User: The target is a DUF1436 family protein from Mesobacillus, or possibly one domain of it: MRDNYGFVSIFIDSFSNLYIIPNSPSKKYEGSLSQVEKVFKLAVPYTDEELEQKVNEALDLFGVIEADDEGKESVIEKVMGIKGYSKATKTLKYISIYWDFEKGYVVEPYQKEKRGYTVLEERTIDVVRDYKPGQLAESIQQALGFASI

The starting design is a 71-residue minibinder: REVLKVKLTIEDRDGDELEFANGTLVELSDGLYRVTAYPSDDDDDDAPFGNVTVLFRPADIPPWRLTPLDE

Modelled complex:
Amino acid sequence: MRDNYGFVSIFIDSFSNLYIIPNSPSKKYEGSLSQVEKVFKLAVPYTDEELEQKVNEALDLFGVIEADDEGKESVIEKVMGIKGYSKATKTLKYISIYWDFEKGYVVEPYQKEKRGYTVLEERTIDVVRDYKPGQLAESIQQALGFASI
Amino acid sequence: REVLKVKLTIEDRDGDELEFANGTLVELSDGLYRVTAYPSDDDDDDAPFGNVTVLFRPADIPPWRLTPLDE
């Protein structure tokens, strides 16, 4: 059970496979979040239940796994086997999911930029904490559809 | 949601500052704000991350600084 809030990063490749990456508070850059070296890969085909379960598992790991803020290679570079953040993410769409007990889930799609991603605030999707089975997965798929390269 | 463009300055624990000129500030939840930003657009460099995300409430005393950007 998450005490304060949770945050998870999701990349999707051109084959629609998902890379779900938990976050934790950064020790080096106090106040910021860092992706941890733990990746749930969800390859097609997958079910709504599998997607929802993995997202919640990743959110439950918020603050549990310490990020390696001293490393010179991002988690996604390691996963893709490509040095250089811009190169490793060139073909990847990105969304994030914030969670807290009061709000539930905030699913945010992003637009790819050369050096990172810009959030598409107008396409943000809120999902209640006590969603019906499939509801969170549907919102995630909608956000992935809004996300762009 | 109302979006404000900002520059984000983060100080690491050694006192070195990092600046991210392409940030957006939004309220994610009642009283909780998020800034997400990414590095300036020169050549590819070996920065270990693309986006940086901070979450804060107005009552917090942050170790980072936000500067509104002109439009």

Where does it sit?

Model: It lies across target strands bearing Tyr5, Phe7, Leu33, Tyr98 and Glu108, and reaches the loops carrying Tyr29 and Arg115. All structures and binding effects here are computed, not measured. Each variant is compared with the working design, the best binder so far.

User: Binder Ser29 hydrogen-bonds to target Asp100 and rests against Lys103, while binder Asp45 forms a salt bridge with target Arg115. True or false: Ser29Gln + Asp45Asn would boost predicted affinity.

Model: False; predicted affinity falls sharply, and no reliable pose emerges. Glutamine may be too long for serine's place, and asparagine lacks the salt bridge's charge, but their effects can't be separated.

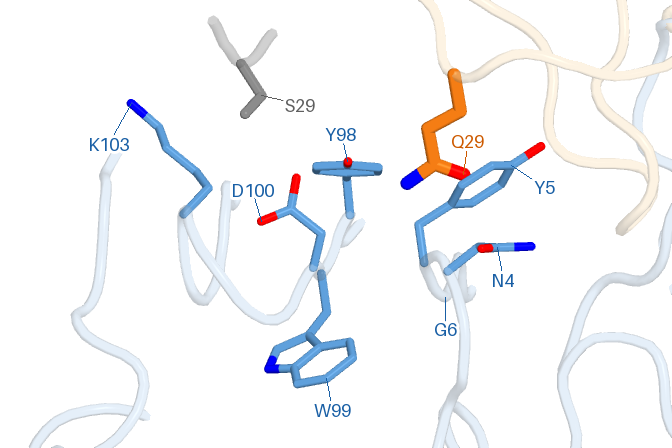
Ser29Gln overlaid on the earlier pose near target Tyr98, Asp100 and Lys103, with the old side chain gray, the new one orange and target residues blue. Throughout, dashed lines are the polar contacts of just the one model drawn; the description keeps to bonds found in a majority of the models.

User: Binder strand residue Ile10 lies against target Tyr29. Is the binder predicted to be worse after Ile10Gln?

Model: Yes, much worse, and its placement becomes uncertain. A polar amide probably covers the tyrosine ring less well than a branched hydrocarbon.

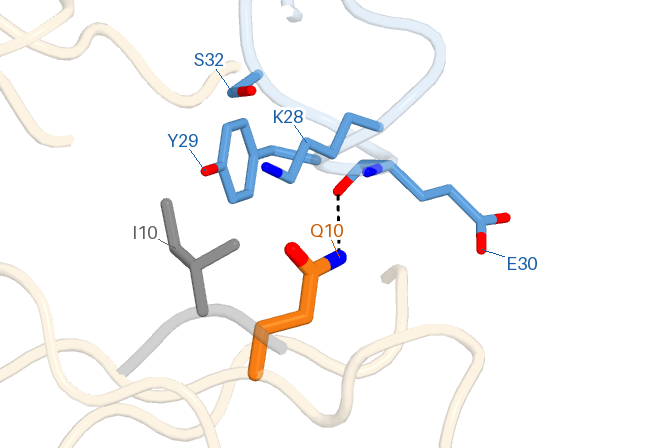
Ile10Gln near target Lys28, Tyr29 and Glu30.

User: Phe49, in a binder loop, also touches target Tyr29. Is modelled binding impaired by Phe49Lys?

Model: Not at all; it's enhanced. Lys49 meets target Ser74 and Tyr85 and forms a salt bridge with Glu77, while binder Pro48 takes over at Tyr29. The new charge pair may explain the gain, although binder Asp45 loses its bridge to target Arg115. This becomes the working design.

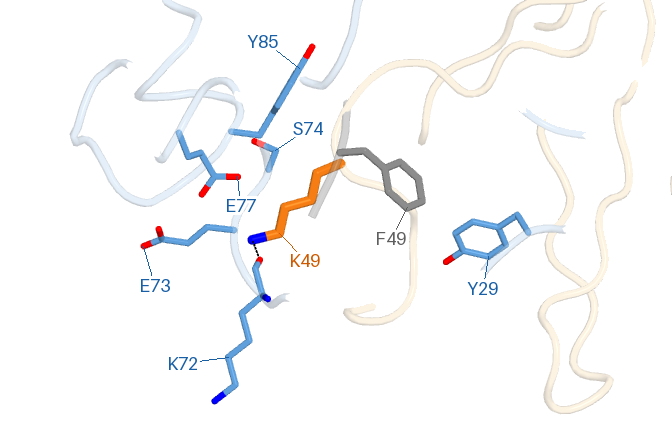
Phe49Lys with target Tyr29, Ser74, Glu77 and Tyr85.

User: Binder loop residue Asp42 has no lasting contact with the target. Any predicted binding penalty from Asp42Glu?

Model: None, and no bonus either. Glutamate keeps the charge and likewise finds no steady partner, so the extra length seems immaterial. The working design keeps Asp42.

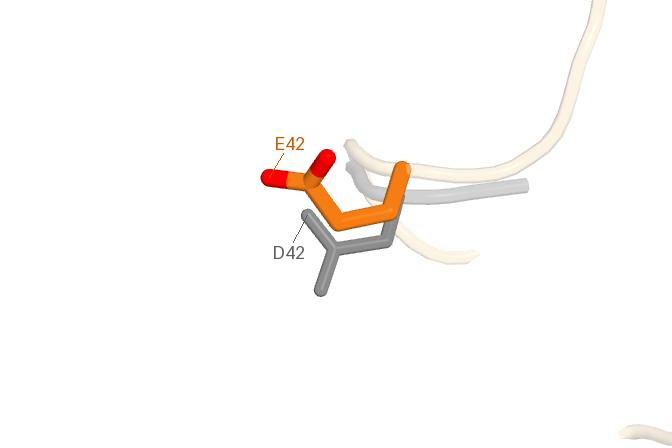
Asp42Glu, with no target residue close enough to show.

User: Binder Lys49 pairs with target Glu77, and binder strand residue Leu55 nestles among target Tyr5, Leu33 and Tyr98. How would modelled binding shift with Lys49Leu + Leu55Glu?

Model: It would likely weaken greatly, with no dependable pose. Burying a carboxylate in that hydrophobic patch is probably costly, but the charge at 49 disappears too, so either could be responsible.

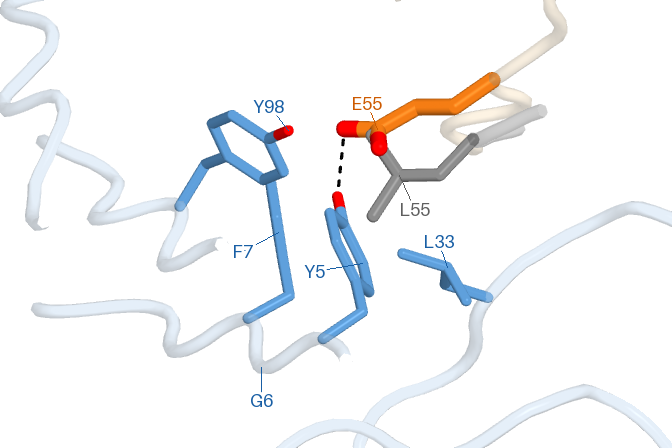
Leu55Glu beside target Tyr5, Phe7, Leu33 and Tyr98.

User: Binder loop residue Ser40 has a backbone hydrogen bond to target Arg115. True or false: Ser40Asn would raise predicted affinity.

Model: False; it drops steeply, and the model can't place the binder with confidence. A backbone contact doesn't readily explain this, though asparagine might reshape the loop.

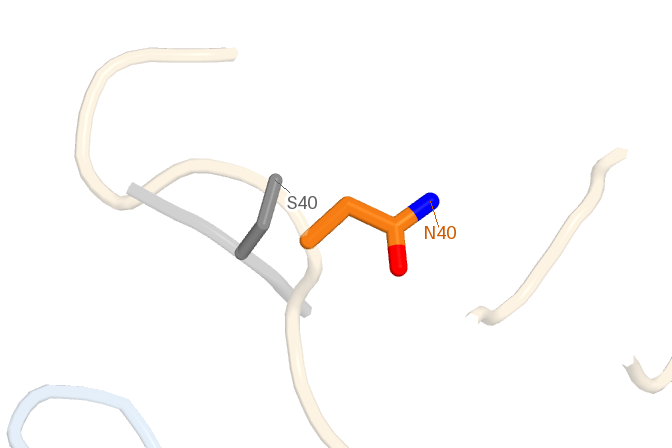
Ser40Asn overlaid on the earlier pose, with no target residue close enough to show.

User: Binder loop residue Arg57 hydrogen-bonds to target Asn4 and forms a salt bridge with Asp100. Is predicted binding worse after Arg57Lys?

Model: Yes, it's worse. Lysine holds neither partner, and binder Ser29 loses its hydrogen bond to target Asp100. Charge alone seems insufficient; arginine's reach and broad hydrogen-bonding group probably matter.

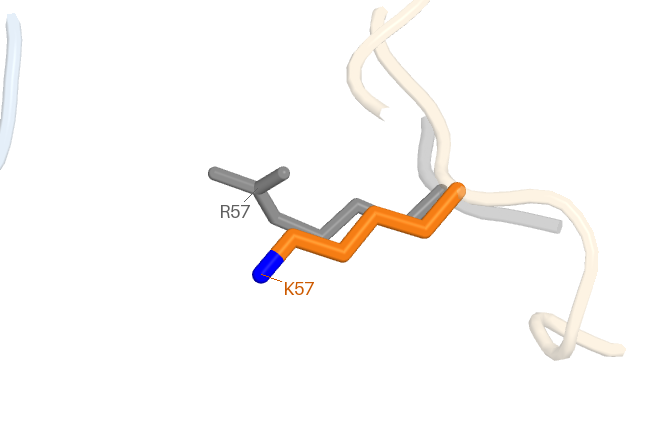
Arg57Lys, with the old binder overlaid on the new pose and no target residue close enough to show.

User: Binder loop residue Pro39 only grazes target Arg115. Is modelled binding impaired by Pro39Tyr?

Model: Yes, severely. Tyr39 gains a hydrogen bond to Arg115, but the pose moves, and binder Tyr38 and Asp43 lose contact with target Tyr117 and Arg115, respectively. Proline's rigidity may keep those neighbours in position.

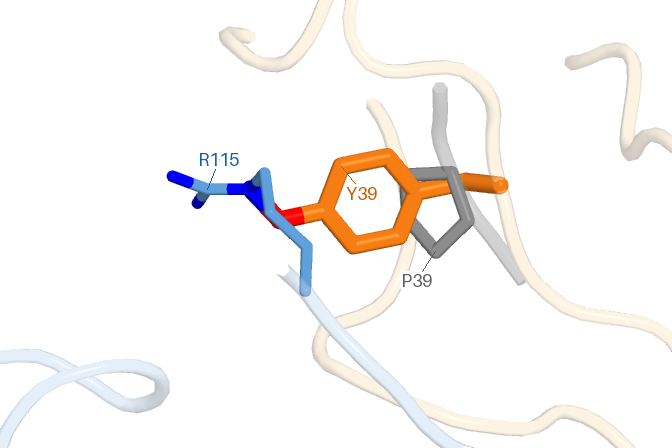
Pro39Tyr beside target Arg115.

User: Binder Lys49 still pairs with target Glu77, and binder Arg57 with target Asp100. Any predicted penalty from Lys49Tyr + Arg57Ala?

Model: Yes, a heavy one, with no trustworthy pose. Neither replacement can form a salt bridge. That fits the earlier sensitivity at 57, without isolating either mutation.

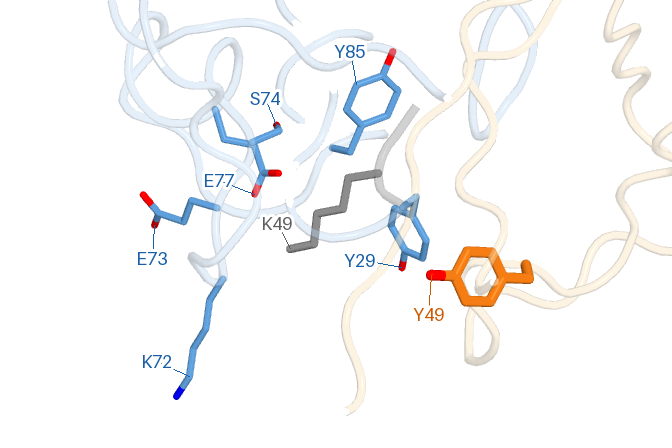
Lys49Tyr overlaid on the earlier pose near target Ser74, Glu77 and Tyr85.

User: Besides Glu77, binder Lys49 touches target Ser74 and Tyr85, while binder loop residue Trp64 rests on target Gly31. How would modelled binding shift with Lys49Asp + Trp64Phe?

Model: It would probably strengthen. Asp49 still touches target Tyr85, hydrogen-bonds to Ser86 and forms a salt bridge with Arg115; Phe64 has no steady contact in this model. Position 49 can apparently find a partner with either charge, though Phe64 may share the credit. Both mutations enter the working design.

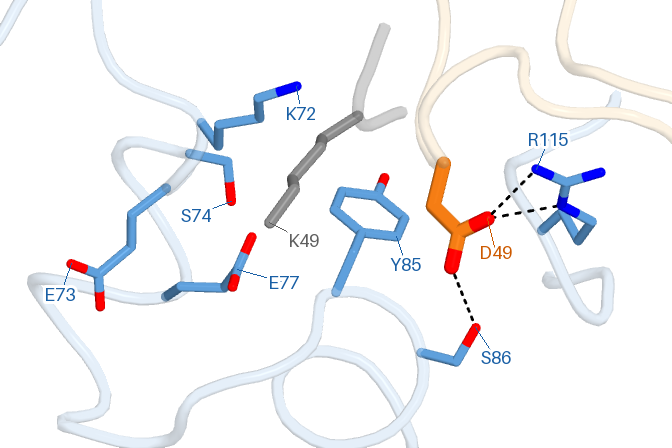
Lys49Asp with target Glu77, Tyr85, Ser86 and Arg115.

User: On the binder's strands, Asp12 touches target Tyr29, and Val54 touches target Gly31 and Ser32. True or false: Asp12Thr + Val54Ala would boost predicted affinity.

Model: True, it goes up. Thr12 stays on Tyr29, and Ala54 touches only Ser32. Binder Thr24 and Ser29 gain hydrogen bonds to target Glu121 and Tyr98, respectively. An uncharged residue by the ring and a smaller one by the target's backbone may both help the fit, and both carry forward.

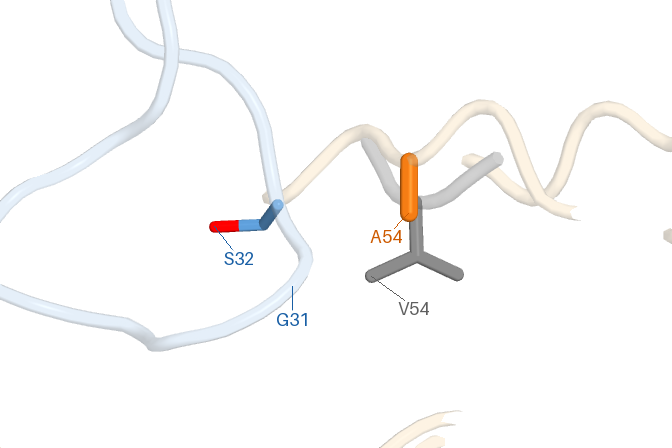
Val54Ala beside target Gly31 and Ser32.

User: Binder Leu55 now contacts target Tyr5, Phe7, Leu33 and Tyr98. Is the binder predicted to be worse after Leu55Phe?

Model: Yes, it's worse. Phenylalanine reaches the same residues, but binder Ser29 loses its bond to target Tyr98, and binder Phe20 leaves target Tyr29. The larger ring may nudge the surfaces out of alignment.

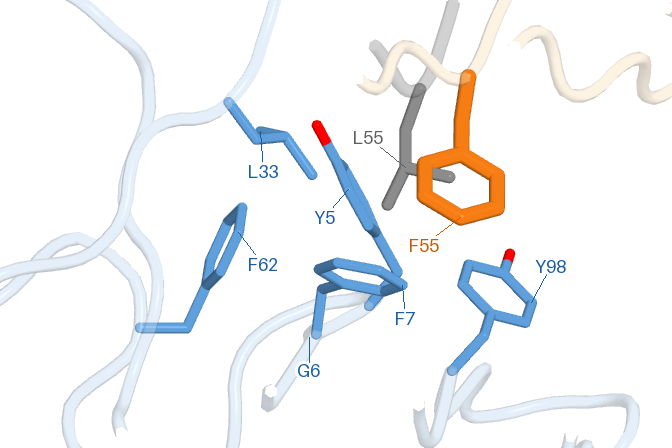
Leu55Phe among target Tyr5, Phe7, Leu33 and Tyr98.

User: Along one binder strand, Leu32 lies against target Tyr5 and Tyr98, and Arg34 forms salt bridges with target Glu108 and Glu121. Is modelled binding impaired by Leu32Tyr + Arg34Lys?

Model: Yes, greatly. Lys34 keeps the salt bridges and touches target Tyr98, which Tyr32 no longer contacts. Tyrosine may fit leucine's space poorly, or lysine may hold the glutamates less well; the pair leaves that open.

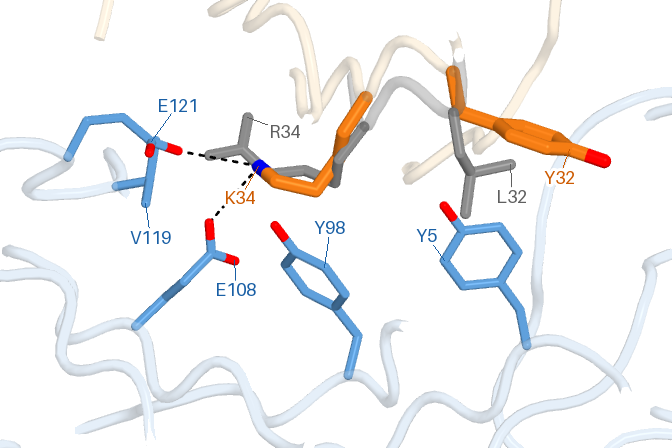
Leu32Tyr + Arg34Lys with target Tyr5, Tyr98, Glu108 and Glu121.

User: Binder Arg34 bridges those glutamates, and binder loop residue Gly50 bonds backbone to backbone with target Arg115. Any predicted penalty from Arg34Leu + Gly50Ala?

Model: Yes, a large one. Leu34 touches target Phe7 and Ala50 touches target Tyr85, but the salt bridges and backbone bond vanish. Those nonpolar contacts seem poor compensation, and either mutation could be at fault.

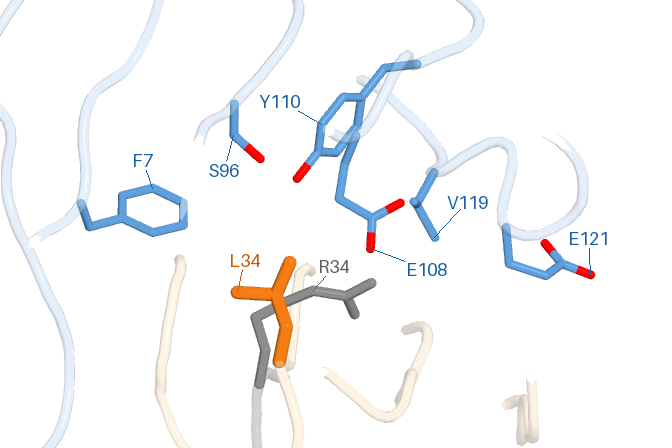
Arg34Leu near target Phe7, Glu108 and Glu121.

User: Binder Asp49 engages target Tyr85, Ser86 and Arg115, and binder loop residue Pro63 rests on target Glu30 and Gly31. How would modelled binding shift with Asp49Asn + Pro63Glu?

Model: It would likely weaken. Asn49 keeps only Tyr85, and Glu63 puts a negative charge beside Glu30. Lost attraction and added repulsion could both contribute.

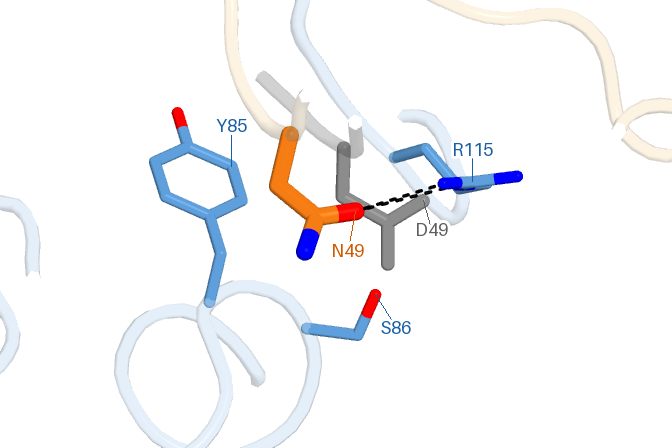
Asp49Asn with target Tyr85, Ser86 and Arg115.

User: Binder Ala54 touches target Ser32, and binder Pro63 still covers target Glu30 and Gly31. True or false: Ala54Val + Pro63Arg would raise predicted affinity.

Model: False; it falls a long way. Val54 stays on Ser32, while Arg63 touches Glu30 without forming a salt bridge and leaves Gly31. Earlier working designs accommodated valine, which casts suspicion on losing the proline, though both may matter.

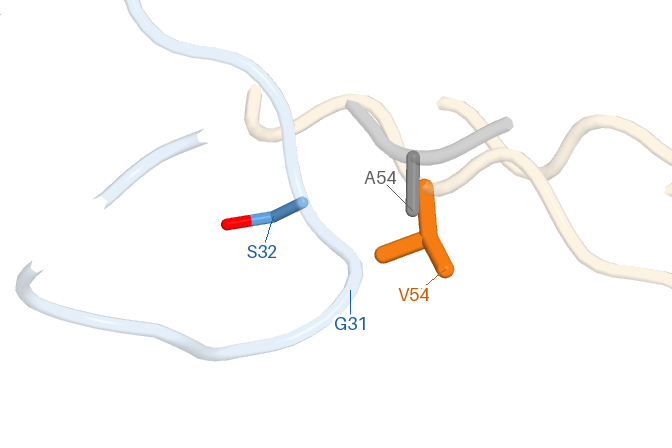
Ala54Val beside target Gly31 and Ser32.

User: Binder Leu32 sits against target Tyr5 and Tyr98. Is predicted binding worse after Leu32Asp?

Model: Yes, far worse. Aspartate loses both rings and lies near target Asp100, probably trading hydrophobic contact for charge repulsion.

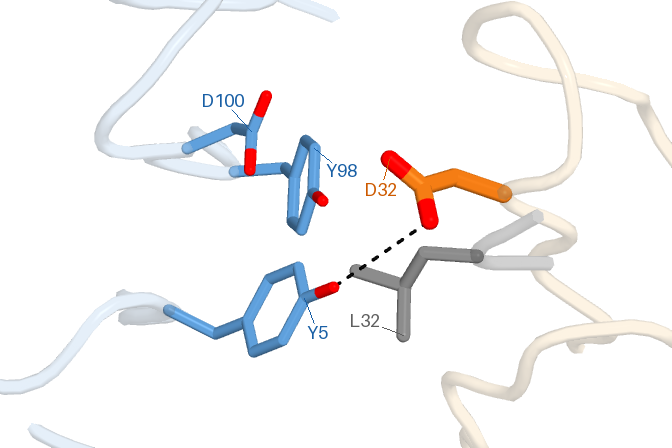
Leu32Asp near target Tyr5, Tyr98 and Asp100.

User: Binder loop residue Asn51 rests on target Tyr117 and hydrogen-bonds to its backbone, while binder Ala54 touches target Ser32. Is modelled binding impaired by Asn51Gln + Ala54Arg?

Model: Yes, substantially. Gln51 keeps the bond and adds target Tyr85; Arg54 spreads over target Tyr29, Gly31 and Ser32 and bonds to Glu30's backbone. However, binder Thr12 leaves target Tyr29, and binder Arg13 loses its salt bridge to target Glu70. The longer side chains may displace existing contacts, with neither singled out.

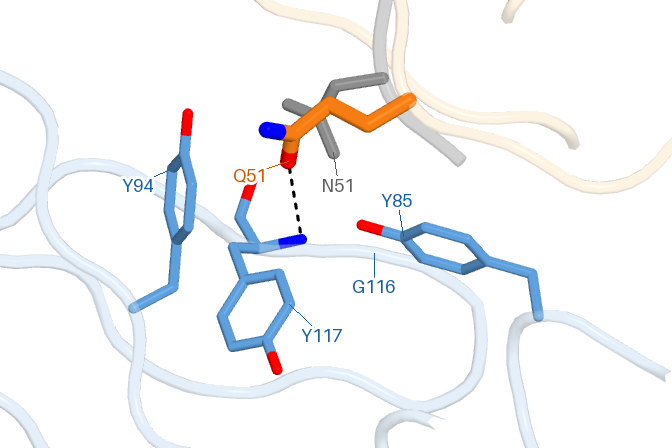
Asn51Gln near target Tyr85, Gly116 and Tyr117.

User: Which design is best overall?

Model: The one carrying Asp12Thr + Phe49Asp + Val54Ala + Trp64Phe, predicted to bind far better than the start, with a confidently modelled interface: REVLKVKLTIETRDGDELEFANGTLVELSDGLYRVTAYPSDDDDDDAPDGNVTALFRPADIPPFRLTPLDE

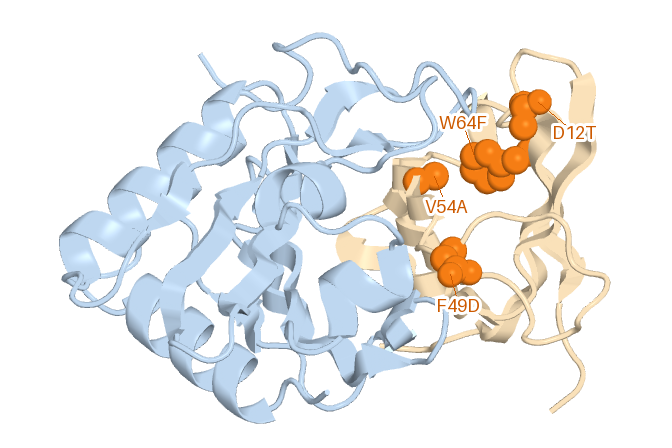
The final complex, with the target pale blue, the binder pale orange and side chains that differ from the start as orange spheres.

User: What does this target want from a binder?

Model: The predictions favor aliphatic side chains against its aromatic residues: binder Ile10 on target Tyr29, and binder Leu32 and Leu55 on the patch around target Tyr5 and Tyr98. They also favor arginine at binder position 57 over lysine and, judging from paired mutations, Arg34 facing target Glu108 and Glu121.

Around target Arg115, they favor keeping binder Pro39 and Ser40. Evidence from pairs supports Gly50 and Asp49 there too, along with Thr12, a small residue at 54 and Pro63 along the target's Tyr29 loop.

They disfavor polar or acidic groups on the hydrophobic patches, extra bulk at 55, and new contacts that come at the expense of neighbouring ones.